# A helical minibinder against a bacterial Aha1-like domain

The starting design is a 63-residue minibinder that lays two helices against a surface made largely of loops. Its target is a bacterial Activator of Hsp90 ATPase homologue 1/2-like C-terminal domain-containing protein. All structures and binding outcomes described here come from computation, and none has been measured.

Target sequence: MNQPSPAHELLVRKNITVAASPERAFEVFAREMGSWWPLPTHHIGAAEAVDVVVEPFAGGRWFERGADGIECDWGGVIAWEPPHRLLLAWELDAEWKHDPSVRSEVEVRFVPEGGGTRVELEHRKLSVFGERAAELRGILDSPGGWGGMLQEFAAKAR

Starting binder sequence: VERIKRILRSLRRQYRKVKRLYIDFLENGDLSDIVYQGDLEAGLDMLDSKIKRYEKELKEAQQ

In silico complex, binder last:
């Protein structure tokens, strides 16, 4: 029998350096998320997704908008601290449905680095997925997950 | 019932579109682009899940 891992939070951690100021990187990440998020493939609504919005304040919504005008929540904004920190509540369950009781957290930090910005992303509290936590971590850690999405973000954050 | 059928037609259309992009990528694309491949695979998985969910909903609504 495998020993359980040490008691610590299951998480995905990724970073990328972009050739933009922290202010520009934050703006592209949070205010222009619809410009870099792979919406044709990474969305939960029934209609084609045409935008994704992060409302610019703590307590705001994080949601996609479909071509049918219907908004589908992904979660919410826990902290809005430009230009250095964004903290989002991820409220999608293991079946990619919105469920506020299945809440994990995505923290994004924007750290000045050598004329650009190191963008550090951490999706944590994945234990909320219970027995499927390892499966979900694997998906989020895969090339179609946060790492690849950060590469798409970096292409816009210049 | 008719709304669910409309939703399913939209989802199946979306699935066919992503599937065609995926097949074209495998046949003609730059296979080192693992991010794009991952995006397409994730899209197909999520669309399949949505289609199955609405198919179940349609069956239940017709009982």

On the binder's first helix, Leu11 rests against target Ala46, Gln14 hydrogen-bonds to the backbone of that alanine, and Lys17 forms a salt bridge with target Glu48.

The second helix spans more of the site. Binder Ile34 and Val35 meet target Pro143 and Gly148, respectively, and binder Asp39 lies against target His42, near the like charge of target Glu152. Farther along, binder Met46 touches target His43 and Trp96, Lys50 meets target Ile44 and Gly45, and Arg53 reaches target Glu95 and Lys97. Each candidate is made by mutating the binder, starting from the best design so far.

## 1. Gln14→Ile and Ala42→Ser

The candidate combining Gln14→Ile and Ala42→Ser ranks far worse than the starting design. It has no reliably predicted pose, so its new contacts are unknown. Isoleucine cannot make the side-chain hydrogen bond that Gln14 offers the backbone of target Ala46, while serine adds a polar group where Ala42 grazes target Thr41 and His42. Either change could be responsible, and neither is kept.

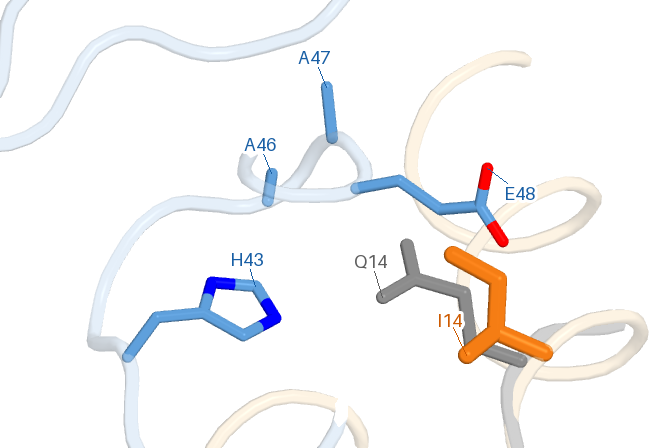
Gln14→Ile laid onto the earlier pose, with the old side chain in gray, the new one in orange, and target His43, Ala46, Ala47 and Glu48 in blue. Throughout, dashed lines are the polar contacts of just the one model drawn; the description keeps to bonds found in a majority of the models.

## 2. Ser49→Thr

With Ser49→Thr, on the second helix, predicted affinity increases. Serine only brushes target Glu95, whereas threonine packs against it, probably because its extra methyl group helps close the gap. Contacts also appear elsewhere, between binder Ile7 and target Ala46 and between binder Val35 and target Glu152. Thr49 is carried forward.

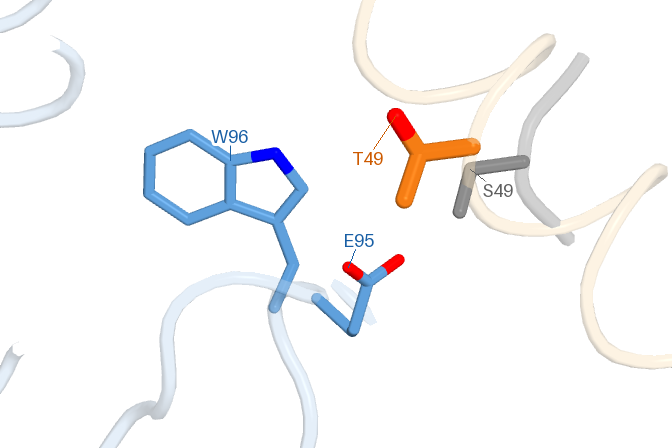
Ser49→Thr beside target Glu95 and Trp96.

## 3. Asp39→Ser and Asp45→Thr

Together, Asp39→Ser and Asp45→Thr are predicted to destabilize the complex greatly. Asp39 rests on target Pro38 and His42, and the shorter serine trades that packing for a hydrogen bond to target Thr41. Binder Val35 also loses touch with target Glu152. Position 45 has no lasting contact before or after, so the lost packing is a plausible cause, although the pair cannot be separated. Both aspartates stay.

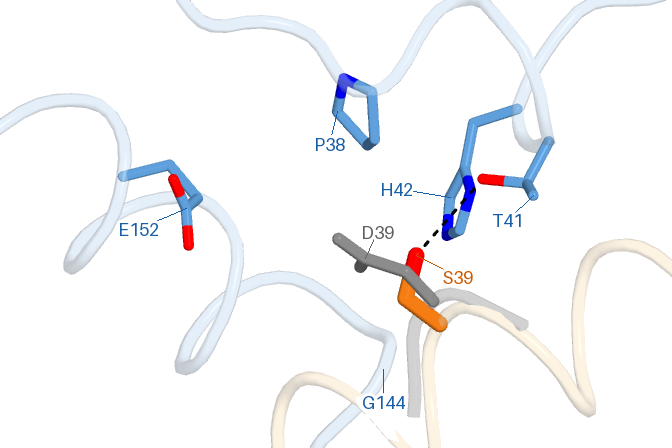
Asp39→Ser among target Pro38, Thr41, His42 and Glu152.

## 4. Lys50→Met

Lys50→Met gives a candidate that is far inferior by the score. In the best design so far, this lysine hydrogen-bonds to the backbone of target His43 and Gly45. Methionine has similar reach but no donor group, so it may leave this design without a needed hold on the loop. No dependable pose is available to confirm this, and the candidate is set aside.

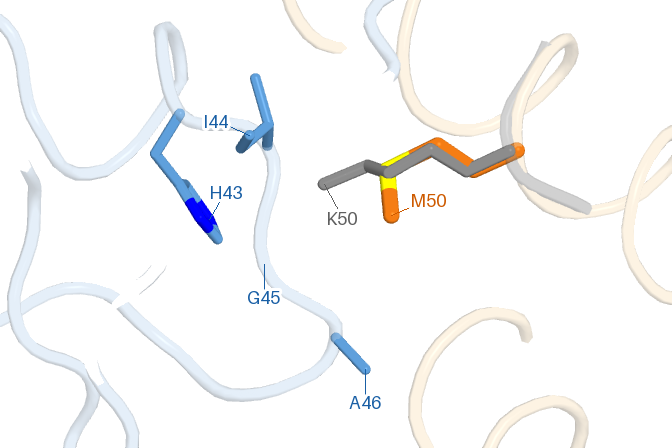
Lys50→Met overlaid on the earlier pose, near target His43, Ile44, Gly45 and Ala46.

## 5. Gly43→Glu

Predicted affinity decreases sharply with Gly43→Glu. The binder's glycine, on the second helix, makes only glancing contact with target Thr41, and the mutant cannot be placed with confidence. Having no side chain may be what lets the helix approach this loop, in which case glutamate would crowd it. Glycine is retained.

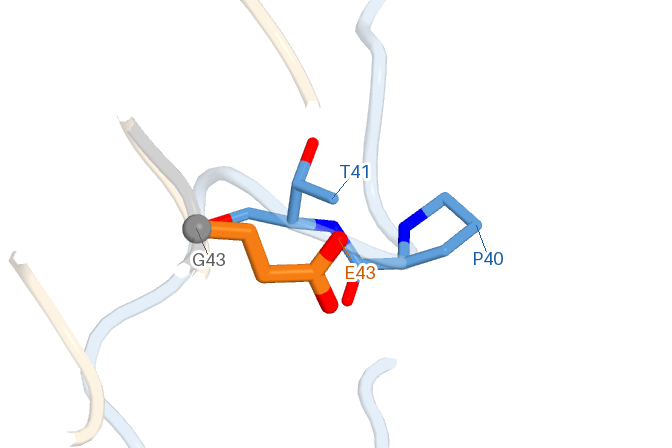
Gly43→Glu superimposed on the earlier pose, beside target Pro40 and Thr41.

## 6. Ala42→Val

Ala42→Val is predicted to stabilize the complex. Alanine scarcely reaches target His42, but valine packs against both His42 and Gly144 of the target. Its branched, nonpolar side chain appears to fill space between two target loops. Although binder Val35 loses its contact with target Glu152, this candidate becomes the best design so far.

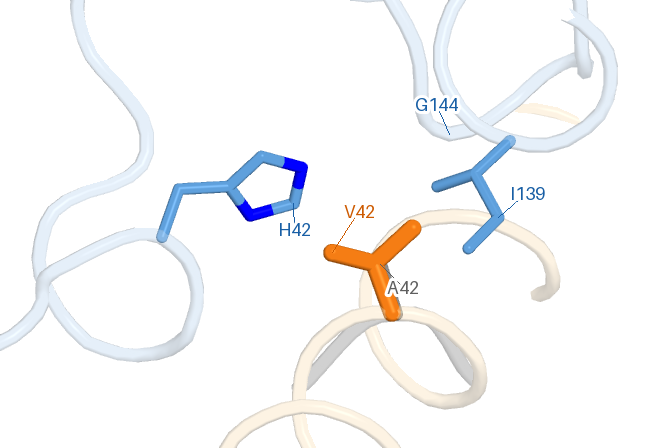
Ala42→Val with target His42, Ile139 and Gly144.

## 7. Gly38→Met and Lys50→Met

Pairing Gly38→Met with Lys50→Met yields a candidate that ranks far worse. Its placement on the target is uncertain, leaving only the old contacts as a guide. Binder Gly38 skims target Pro143 and Gly144, where a long side chain might not fit, and replacing Lys50 again removes the donor to the backbone of target His43 and Gly45. Since Lys50→Met alone is already costly in candidate 4, the effect of Met38 remains unknown. The pair is not adopted.

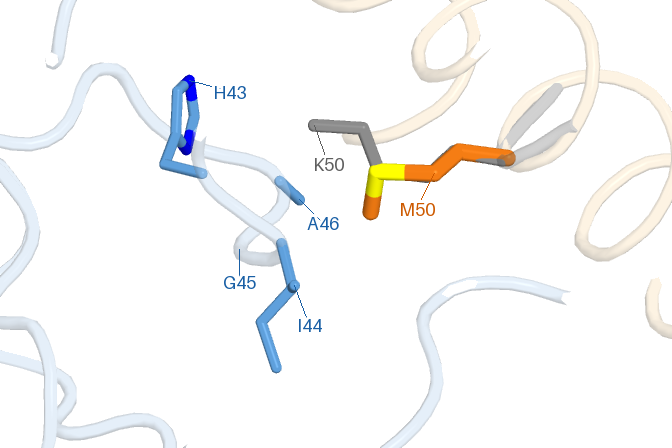
Lys50→Met placed on the earlier pose, along the target loop from His43 to Ala46.

## 8. Lys56→Arg

The Lys56→Arg candidate is superior by the score. Near the end of the second helix, lysine has no steady partner, whereas arginine forms a salt bridge with target Glu95. The charge is unchanged, so the gain probably reflects arginine's reach and its broad guanidinium group, which pairs well with a carboxylate.

Elsewhere, binder Val35, Val42 and Arg53 gain packing against target Glu152, Ile139 and Glu95, respectively, while binder Met46 loses contact with target His43. Arg56 joins Thr49 and Val42 in the design.

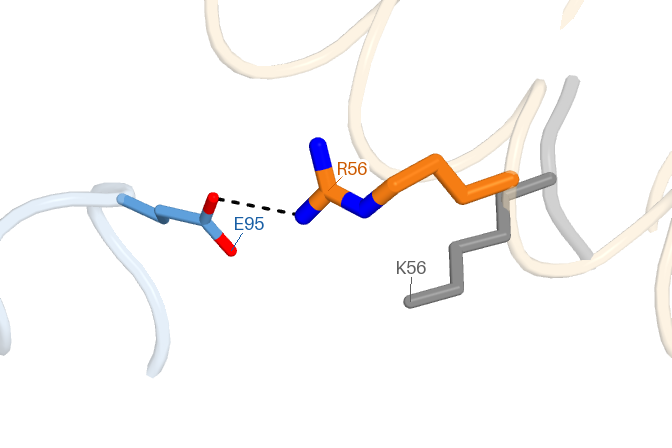
Lys56→Arg next to target Glu95.

## 9. Asp45→Ile and Lys50→Met

When Asp45→Ile accompanies Lys50→Met, predicted affinity increases. Asp45 hardly meets target Ile139, while isoleucine packs against it, matching one hydrocarbon side chain with another. Met50 gives up lysine's hydrogen bond to the backbone of target His43, keeps the contact with target Ile44 and adds one with target Trp96. Binder Met46 loses its packing on target His42.

The same methionine appears in candidates 4 and 7, so its effect seems to depend on context. Ile45, perhaps helped by Arg56, may hold the helix well enough for nonpolar packing to replace the hydrogen bond. Neither new mutation can be credited alone, and both are carried forward.

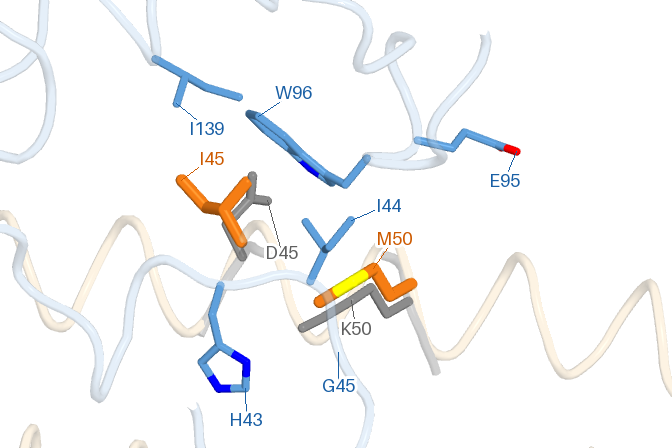
Lys50→Met and Asp45→Ile with target His43, Ile44, Trp96 and Ile139.

## 10. Met50→Tyr

Met50→Tyr ranks worse than the best design so far. Tyrosine keeps the contacts with target Ile44 and Trp96, and it both packs on target His43 and hydrogen-bonds to its backbone. Binder Ile34 also gains a contact with target Pro143. However, binder Val42 loses its packing on target Ile139, as does Arg53 on target Glu95. The rigid ring may fit locally at the expense of the rest of the helix, and Met50 stays.

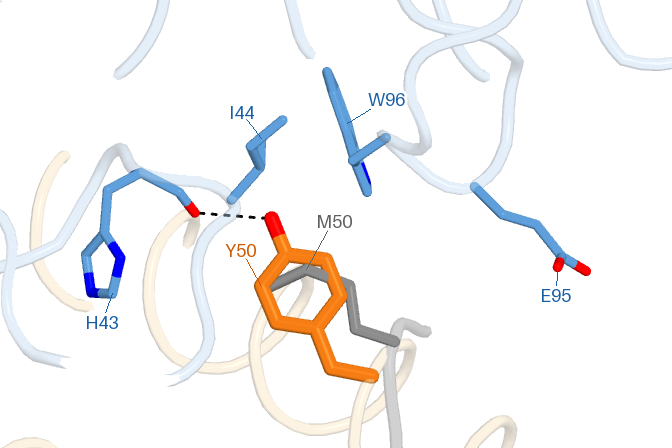
Met50→Tyr amid target His43, Ile44, Glu95 and Trp96.

## 11. Ile7→Val

Ile7→Val leaves predicted affinity essentially unchanged. Either side chain reaches from the first helix to rest on target Ala46, which suggests that this contact does not need isoleucine's extra carbon. The design keeps Ile7.

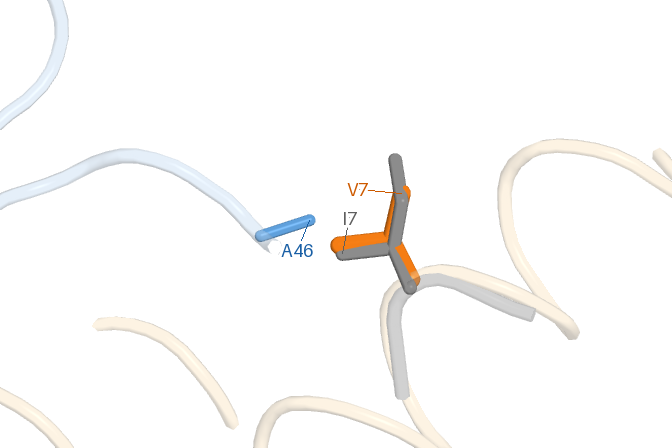
Ile7→Val beside target Ala46.

## 12. Asp39→Asn

With Asp39→Asn, the candidate ranks about the same. Asparagine preserves the packing on target Pro38 and His42 and replaces the like-charge encounter with target Glu152 by a hydrogen bond. That looks favorable, but binder Ile45 loses contact with target Ile139, and the two effects may cancel. The mutation is not taken up.

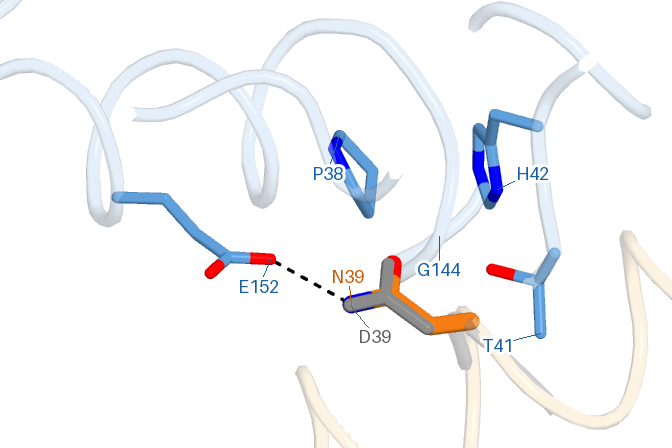
Asp39→Asn near target Pro38, His42 and Glu152.

## 13. Asp39→Glu

Asp39→Glu is roughly equivalent by the score. The longer acid still lies against target Pro38 and His42 and remains close to target Glu152. Binder Val35 and Ile45 lose their respective contacts with target Glu152 and Ile139, and the contacts do not explain why this costs so little. Across the variants at position 39, packing seems to matter more than charge. Asp39 remains.

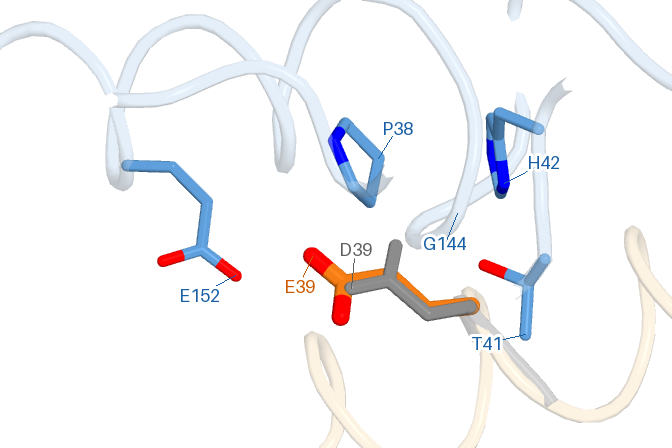
Asp39→Glu with target Pro38, Thr41, His42, Gly144 and Glu152.

## 14. Gly43→Ile

Gly43→Ile is predicted to destabilize the complex severely. Glycine sits just within reach of target Thr41, and with isoleucine no trustworthy pose emerges. A charged and a nonpolar replacement now share the same outcome, which points to a lack of room as the likely cause. Gly43 is kept.

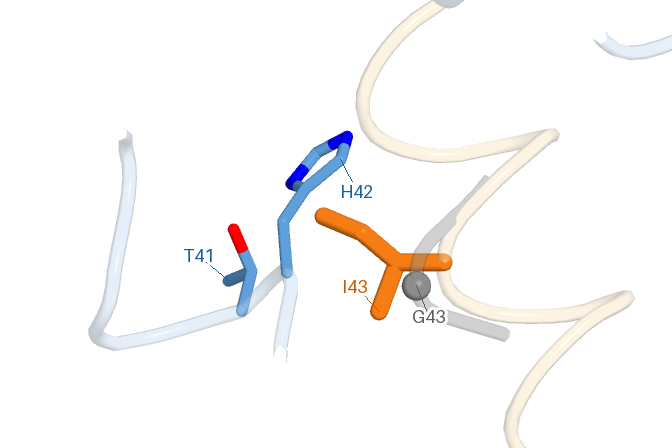
Gly43→Ile next to target Thr41 and His42.

## 15. Gln14→Lys

Predicted affinity holds about level with Gln14→Lys. In the best design so far, glutamine hydrogen-bonds to target His43 and to the backbone of target Ala46. Lysine keeps only the first bond, while a salt bridge appears between binder Glu57 and target Lys97 and may offset the loss. Glutamine stays in place.

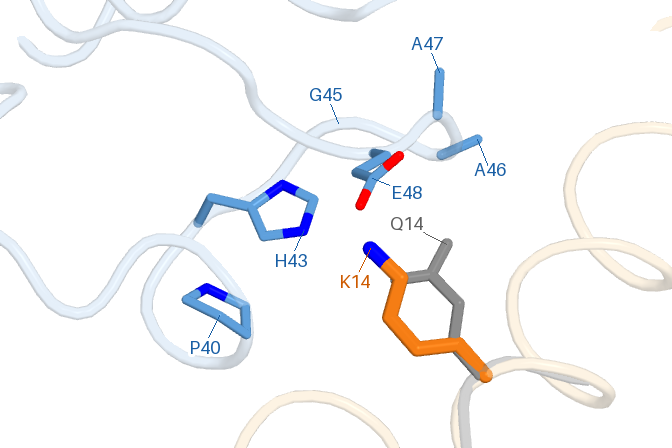
Gln14→Lys near target His43, Ala46 and Glu48.

## 16. Leu11→Val

The Leu11→Val candidate ranks about even with the best design so far. Here leucine only grazes target Gly45 and Ala46, and the shorter valine makes no persistent contact. This first-helix position therefore seems to contribute little, and the mutation is not carried forward.

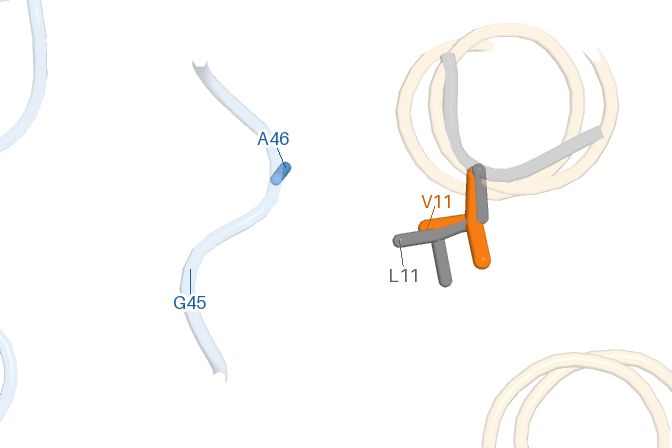
Leu11→Val opposite target Gly45 and Ala46.

## The final design and what the target favors

The best design overall is candidate 9, which carries Ala42→Val, Asp45→Ile, Ser49→Thr, Lys50→Met and Lys56→Arg. It ranks far better than the starting design, and its interface is predicted with confidence.

Final binder sequence: VERIKRILRSLRRQYRKVKRLYIDFLENGDLSDIVYQGDLEVGLIMLDTMIKRYERELKEAQQ

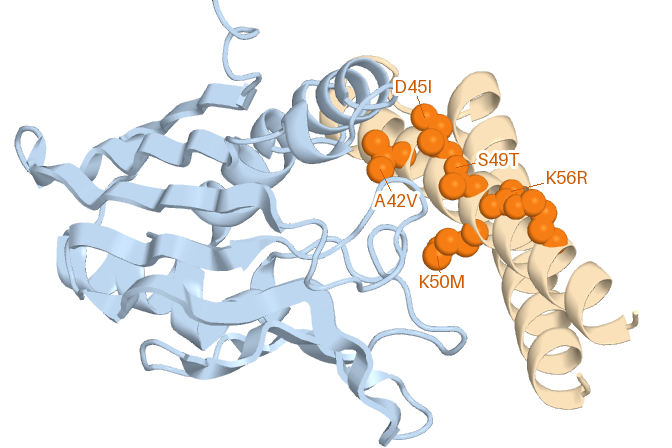
The whole final complex, with the target in pale blue, the binder in pale orange and the side chains that differ from the start as orange spheres.

The predictions favor a second helix with medium-sized, mostly nonpolar side chains along its middle. Binder Val42 fits among target His42, Ile139 and Gly144, and Ile45 also covers target Ile139. Binder Met46, Thr49 and Met50 gather around target Trp96, with Thr49 also on target Glu95 and Met50 on target Ile44. Methionine at position 50 is favored only in the company of Ile45 and Arg56; in the designs lacking them, the hydrogen-bonding lysine ranks far better.

Polar contacts flank this patch. Arginine suits binder position 56, where it pairs with target Glu95 while binder Arg53 bonds to that residue's backbone. Toward the other end, binder Val35 rests on the target helix bearing Gly148, Gln151 and Glu152, and position 39 accepts aspartate, asparagine or glutamate, each packing on target Pro38 and His42. The first helix tolerates valine at position 7 or 11, and either glutamine or lysine at position 14 as a hydrogen-bond partner for target His43.

The predictions disfavor bulk in place of binder Gly43 and tyrosine in place of Met50. Binder Ile14, Met38, Ser39, Ser42 and Thr45 also warrant caution, though each is seen only within a poorly ranked pair. Overall, the modelled target favors side chains that fill small gaps while letting the second helix stay close along its length.